Design review of a minibinder against a reactive intermediate/imine deaminase

The target was a reactive intermediate/imine deaminase from an unclassified Syntrophobacteraceae, and the sequence used may be one domain of the protein. The site was a largely helical surface bordered by loops, with both nonpolar and charged side chains. The binder was 64 residues long and faced it with four strands and their loops.

Target sequence: MGLVSVQTQRAPAAVGPYSRAIQAGPWLFVSGQIGLQPGAADLVSADFSAQTRQVLANLGAILADSGYALTDVVAVDAFLMDLGRFAVFNEIYAAFFGDHRPARAAVEVKALPKGAQIEIKCVAYRA

Starting binder: MKAFEKKKKGDKTYYIFAFGLHLIIFVLDTDDDDDDDAGPIEREERDFKSRAEMERFVEEYINR

Folding the sequences together gives this model.
Amino acid sequence: MGLVSVQTQRAPAAVGPYSRAIQAGPWLFVSGQIGLQPGAADLVSADFSAQTRQVLANLGAILADSGYALTDVVAVDAFLMDLGRFAVFNEIYAAFFGDHRPARAAVEVKALPKGAQIEIKCVAYRA
Amino acid sequence: MKAFEKKKKGDKTYYIFAFGLHLIIFVLDTDDDDDDDAGPIEREERDFKSRAEMERFVEEYINR
């Protein structure tokens, strides 16, 4: 039994006492991402769609750096400031994941770090 | 073309993301693993009229 903290960092660094991702055997647990570019202090844009695309790009980078494909993602949790934007979120999400359909939850929250409009975390599995 | 690809060429690593016909590319120096604050050395974001045009752009961009 071994837990490996993912240290390859093509996504924003963790800004607290937690890991960007943890690999536990075949499982990868990816911490929630907000719309920061790698190495940036600020959100990529005030625009919801731009933030959503950046969040998904950050998840993709962490997956690839950990040796996981997008099709290995089994669960996704999305935290939105405004569920009135859910249709826009779904369009971008579907364009990214294509025919792959992870288990998913989406909820409205009162606040997100750095004033972000969306945060997404995911879990991947590769036997 | 998949929604996400990671490709190495020379001393650069390309992270390529497609959201339909909206493309984002990040370019990092392959040896920047230890510098979390460095960020991409290049970023390209562009819309295309077709997948064929997008795929051609990506191929040309990586091989420039």

All structures and outcomes here were computed with a structural model and remain unverified by measurement. In each round, a script made substitutions in the template, meaning the best design so far, and the variant was compared with that template.

In round 1, D36S with D37T was predicted to be equivalent to the starting design. Both sat in an acidic binder loop. D36 had only grazed target Q9, A13 and R20, and serine made no lasting contact, while position 37 brushed target G39 with either side chain. Neither charge appeared to matter much, and the template stayed as it was.

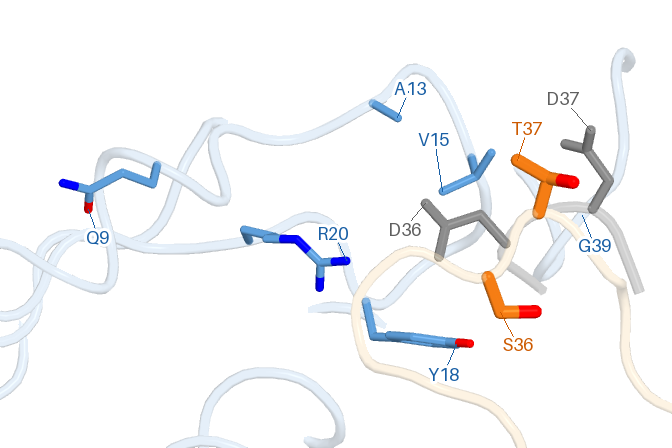
Binder D36S and D37T near target Q9, A13, R20 and G39, with old side chains in gray, new ones in orange and target residues in blue. In every panel, a dashed line is a polar contact in that particular model; the text follows the consensus of the predictions, so the two can differ.

In round 2, applying G20R and G39Y to the template was predicted to disfavor binding. These loop glycines had lain at the margins, binder G20 by target A95 and binder G39 by target P38 and G39. The variant could not be placed reliably, so no new contacts could be read. Large side chains may have crowded the interface or altered the loops. Both glycines were retained.

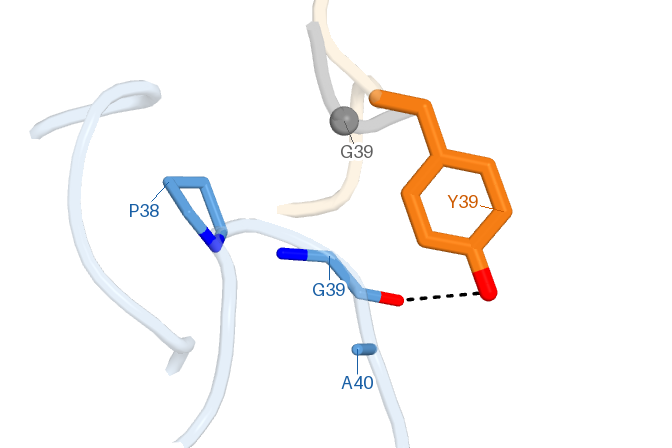
Binder G39Y with target P38, G39 and A40.

In round 3, Y15Q with H22Y was a predicted loss for binding. Binder Y15, on the second strand, had rested against target R10, A61 and D65 and hydrogen-bonded to D65. Binder H22, on the third, had lain against target R53 and hydrogen-bonded to it. The variant's position was uncertain. Glutamine can form hydrogen bonds but lacks tyrosine's broad ring, which may have mattered, though H22Y could equally have been responsible. The pair was dropped.

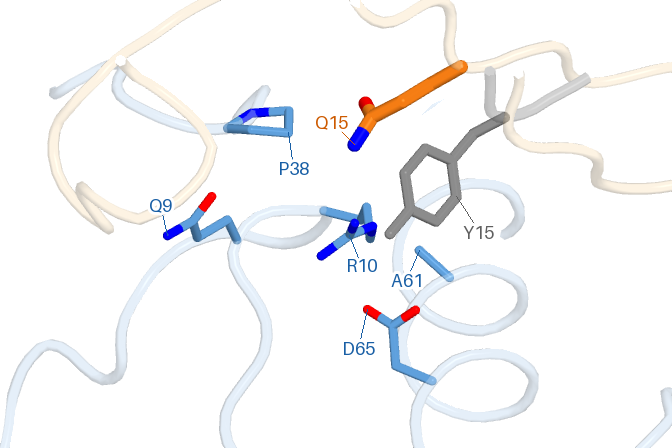
Binder Y15Q with target R10, A61 and D65.

In round 4, the variant carrying F4A and D36Y showed improved predicted binding. On the binder's first strand, F4 had covered target G60, A61 and A64. Alanine met target L70 and F96 instead, and binder F17 also reached F96. Removing the ring plausibly let the sheet settle against this nonpolar patch. Binder Y36 made no persistent contact, so the contacts pointed toward F4A without isolating it. This variant became the template.

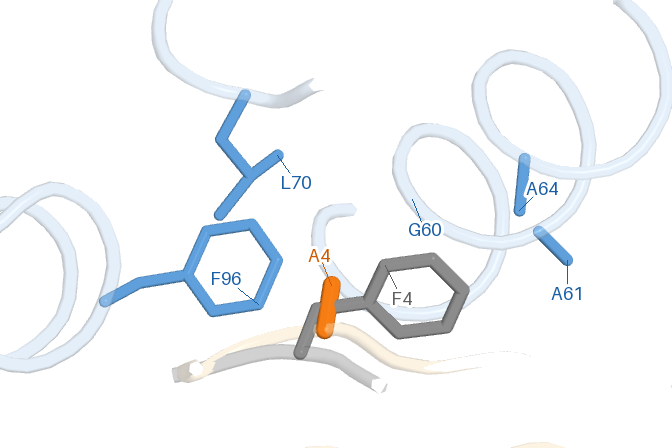
Binder F4A with target G60, A61, A64, L70 and F96.

In round 5, A3N with D35Y was computed to be better than the template. Near the binder's N-terminus, asparagine kept alanine's contact with target F96 and added hydrogen bonds to the backbone of A95 and F96. An amide is well suited to exposed backbone at the end of a helix. In the acidic loop, D35 had made no stable contact, whereas tyrosine lay against target R10. Binder K6 lost touch with target A64. Either substitution could have supplied the gain, and both were carried forward.

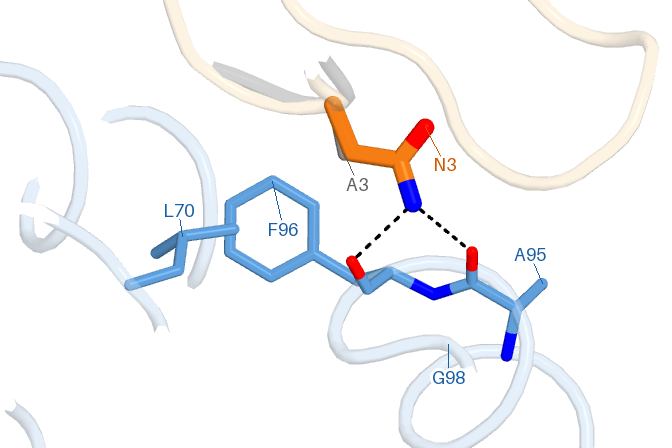
Binder A3N with target L70, A95, F96 and G98.

In round 6, applying Y15L and F19Q was predicted to disfavor binding strongly. Binder F19, on the second strand, had sat among target L56, I92, F96 and R53, a mostly hydrophobic cluster where a polar amide would be expected to fit poorly. Leucine at binder position 15 could not reproduce the hydrogen bond to target D65. The model found no dependable placement, so both explanations were inferences from the old contacts. The template was kept.

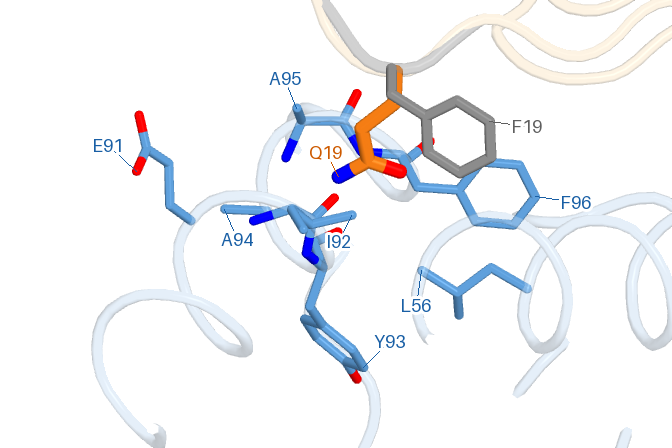
Binder F19Q, with the variant laid onto the earlier design's pose, near target L56, I92, A95 and F96.

In round 7, F17W with R43Y was a large predicted loss. Binder F17, on the second strand, had lain across target A57, G60, A61 and F96, and tryptophan kept all but G60. On the fourth strand, binder R43 had hydrogen-bonded to target Q54, while tyrosine merely skimmed Q37. Binder Y15 and L28 came away from target R10, and binder P40 from target P38. New contacts from binder Y35 to target N58 and A61, and from binder K6 to target A64, evidently did not compensate. Neither substitution was kept.

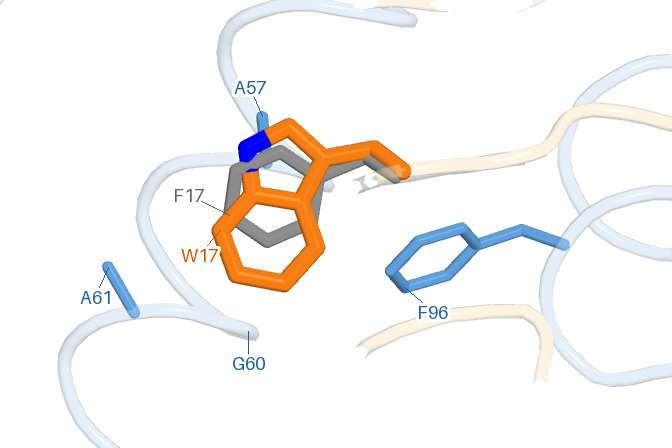
Binder F17W with target A57, G60, A61 and F96.

In round 8, predicted binding of the F17Y and G20S variant was severely impaired. Binder Y17 retained the phenylalanine's contacts and added hydrogen bonds to the backbone of target A57 and A61. Binder position 20 still only grazed target A95, and binder K6 regained target A64. These contacts did not explain the loss. Burying a hydroxyl against a helix may have been costly, or the binder's turn may have needed glycine. The template stood.

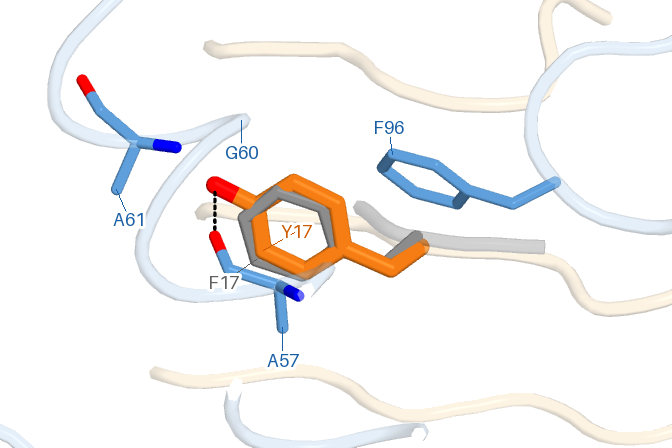
Binder F17Y with target A57, G60, A61 and F96.

In round 9, the combination of A4E, K6R and Y36N was computed to be worse than the template. Glutamate at binder position 4 touched target G60 and L70 but lost F96, bringing a charge into a nonpolar patch. On the same strand, arginine preserved lysine's salt bridge to target D65 and reached A64. In this template, binder Y36 had lain against target T8, Q9 and R20, hydrogen-bonding to R20 and the T8 backbone, whereas asparagine made only glancing contacts. Either the added charge or the lost ring could have hurt, and none of the changes was adopted.

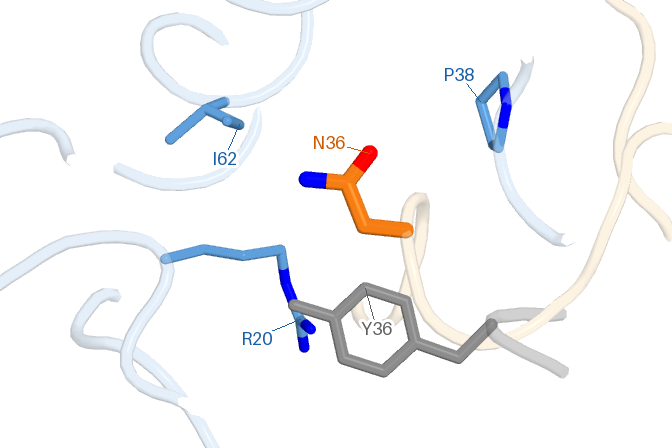
Binder Y36N, with the old binder laid onto the new pose, near target R20, P38 and I62.

In round 10, applying F19Q and L28D was predicted to disfavor binding sharply. Binder L28, on the third strand, had leaned on target R10. Aspartate might in principle have paired with that arginine, but the variant had no trustworthy placement in which to check. F19Q had now appeared in heavy losses with different partners, strengthening the inference that the patch at target L56, I92 and F96 needed a hydrophobic side chain. The template was unchanged.

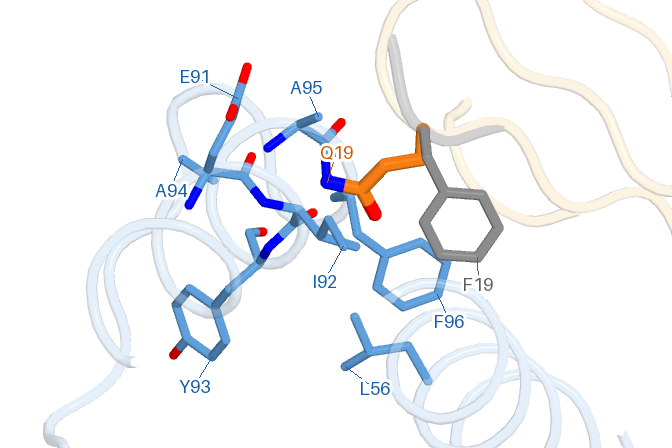
Binder F19Q, with the variant laid onto the earlier design's pose, beside target L56, I92 and F96.

In round 11, Y36D with G39A was predicted to be about neutral for binding. Restoring aspartate at binder position 36 removed the contacts with target T8, Q9 and R20. Binder A39 brushed target P38 and G39 as glycine had, and binder K6 picked up target A64. Unless these changes offset a real loss, Y36 contributed less than its contacts suggested, which made A4E the likelier cause in round 9. The variant was not adopted.

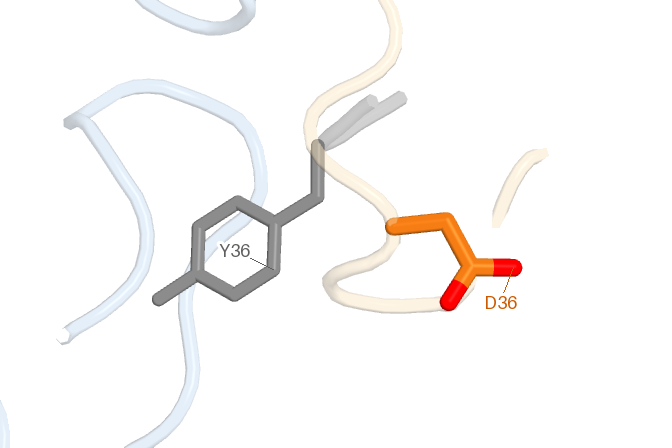
Binder Y36D, with the old binder laid onto the new pose and no target residue close enough to be drawn.

In round 12, the F17W and A18K variant showed impaired predicted binding. Binder W17 again lost target G60, this time hydrogen-bonding to the A57 backbone. Its neighbor at position 18 stayed marginal to target A95 and F96. As in round 7, binder Y15 and L28 left target R10, while binder Y35 and K6 gained contacts. The repeated shift suggested that the larger ring changed how the sheet sat. With the tyrosine result, it hinted that this surface preferred a ring without extra bulk or polarity. Binder F17 and A18 stayed.

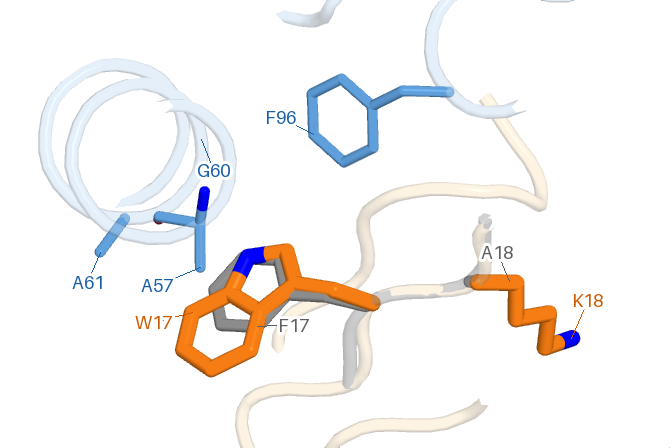
Binder F17W and A18K with target A57, G60, A61 and F96.

In round 13, N3P, Y36D and R43Y together were computed to be far worse than the template. Proline at binder position 3 touched target L70 but gave up F96 and the backbone hydrogen bonds. Binder Y43 lay against target Q37 and hydrogen-bonded to it, but lost the bond to Q54. Binder D36 only grazed target Q9. Since Y36D had been tolerated in round 11, the other substitutions were the likelier causes. All were discarded.

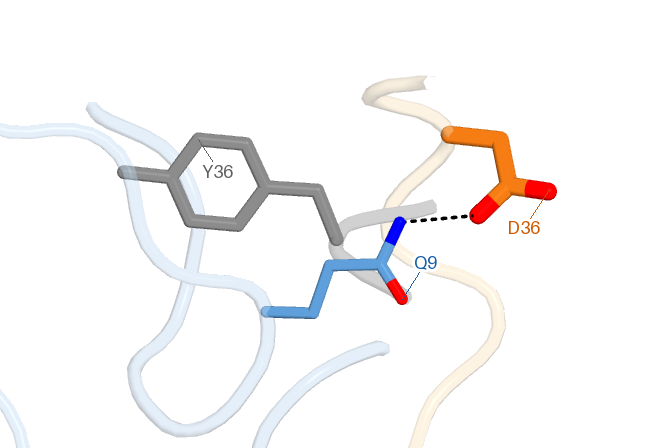
Binder Y36D, with the old binder laid onto the new pose, near target Q9.

In round 14, applying L28F, D34G and G39A was predicted to favor binding. Binder position 28 moved from target R10 to P38, where an aromatic face can sit well against the proline ring. Binder D34 had made no consistent contact, and glycine just brushed target R10. Binder A39 remained peripheral. In this model, binder Y35 lay against target P38, N58 and A61 and hydrogen-bonded to Q54 and N58. The new ring or a more flexible loop may have helped, but the effects were not separated. This variant became the template.

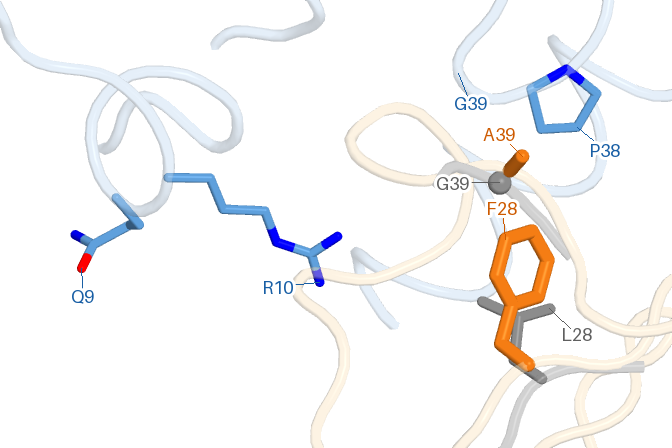
Binder L28F and G39A with target Q9, R10, P38 and G39.

In round 15, F19E with Y35F was a large predicted loss for binding. Binder E19 formed a salt bridge with target R53 and still touched F96, but lost L56 and I92. As with glutamine, a polar side chain seemed a poor replacement for the ring, even with a charge partner nearby. Binder F35 kept its contacts with target P38, N58 and A61 but, lacking the hydroxyl, lost the hydrogen bonds to Q54 and N58. Both changes could have contributed, and neither was kept.

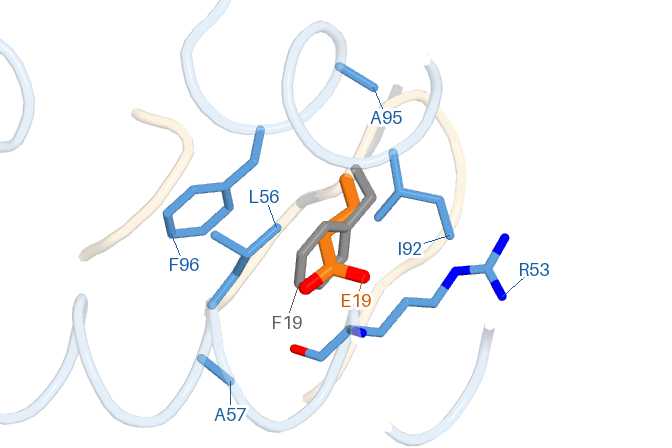
Binder F19E with target R53, L56, I92 and F96.

In round 16, predicted binding of the Y15E, D33S and A39L variant was heavily impaired. Binder Y15 had rested on target A61 and D65 and hydrogen-bonded to D65. Glutamate lost these contacts and put a negative charge beside that aspartate, so repulsion probably added to the cost of losing the tyrosine. In the loop, binder S33 gave up a faint contact with target R10, and binder L39 settled against target G39. The template was retained.

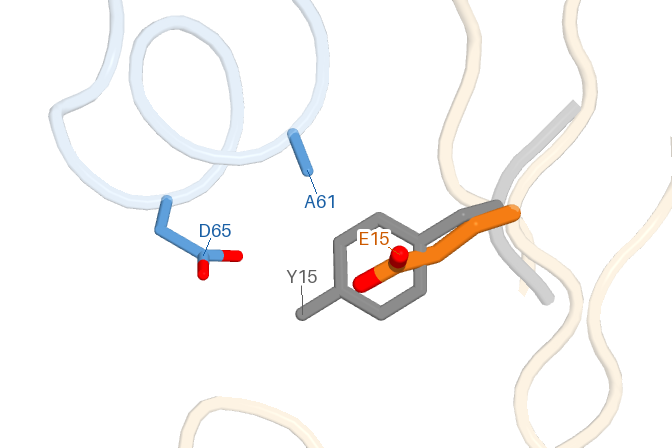
Binder Y15E with target A61 and D65.

The best design was the round 14 variant, carrying A3N, F4A, L28F, D34G, D35Y, D36Y and G39A. Its predicted binding was far better than that of the starting design, and its interface was modelled with confidence.

Final binder: MKNAEKKKKGDKTYYIFAFGLHLIIFVFDTDDDGYYDAAPIEREERDFKSRAEMERFVEEYINR

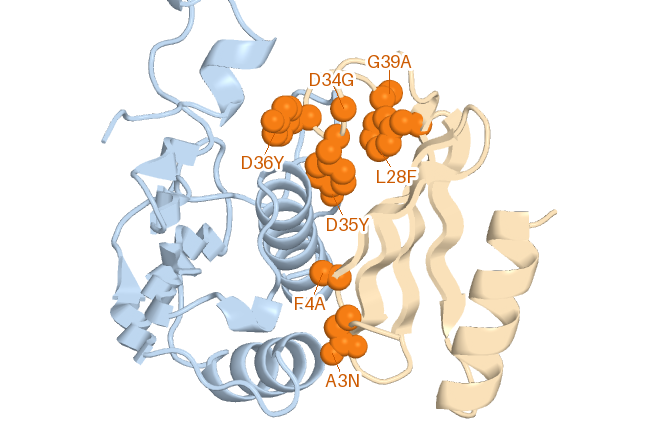
The whole final complex, with the target in pale blue, the binder in pale orange and side chains that differ from the start as orange spheres.

Although every substitution was tested in combination, the predictions favored a consistent interface. At its center were binder F19, against target R53, L56, I92 and F96, and binder F17, across target A57, G60, A61 and F96. Beside them, the favored design had a small nonpolar residue at binder position 4, facing target L70 and F96, and asparagine at position 3 to bond with the target backbone. Target D65 was met by the hydroxyl of binder Y15 and the charge of binder K6. Target P38 was surrounded by binder F26, F28, Y35 and P40, with Y35 also hydrogen-bonding to target Q54 and N58, and binder R43 to target Q37 and Q54. Binder H22 lay against target R53.

The predictions argued against polar or charged residues at binder position 19, larger or more polar rings at 17, acids at 4 or 15, proline at 3, and giving up Y15, R43 or the Y35 hydroxyl. Variants replacing binder G20 also lost, while positions 36 and 37 appeared tolerant. Added hydrogen bonds or salt bridges were no guarantee of predicted improvement when they came with a change to the central phenylalanines.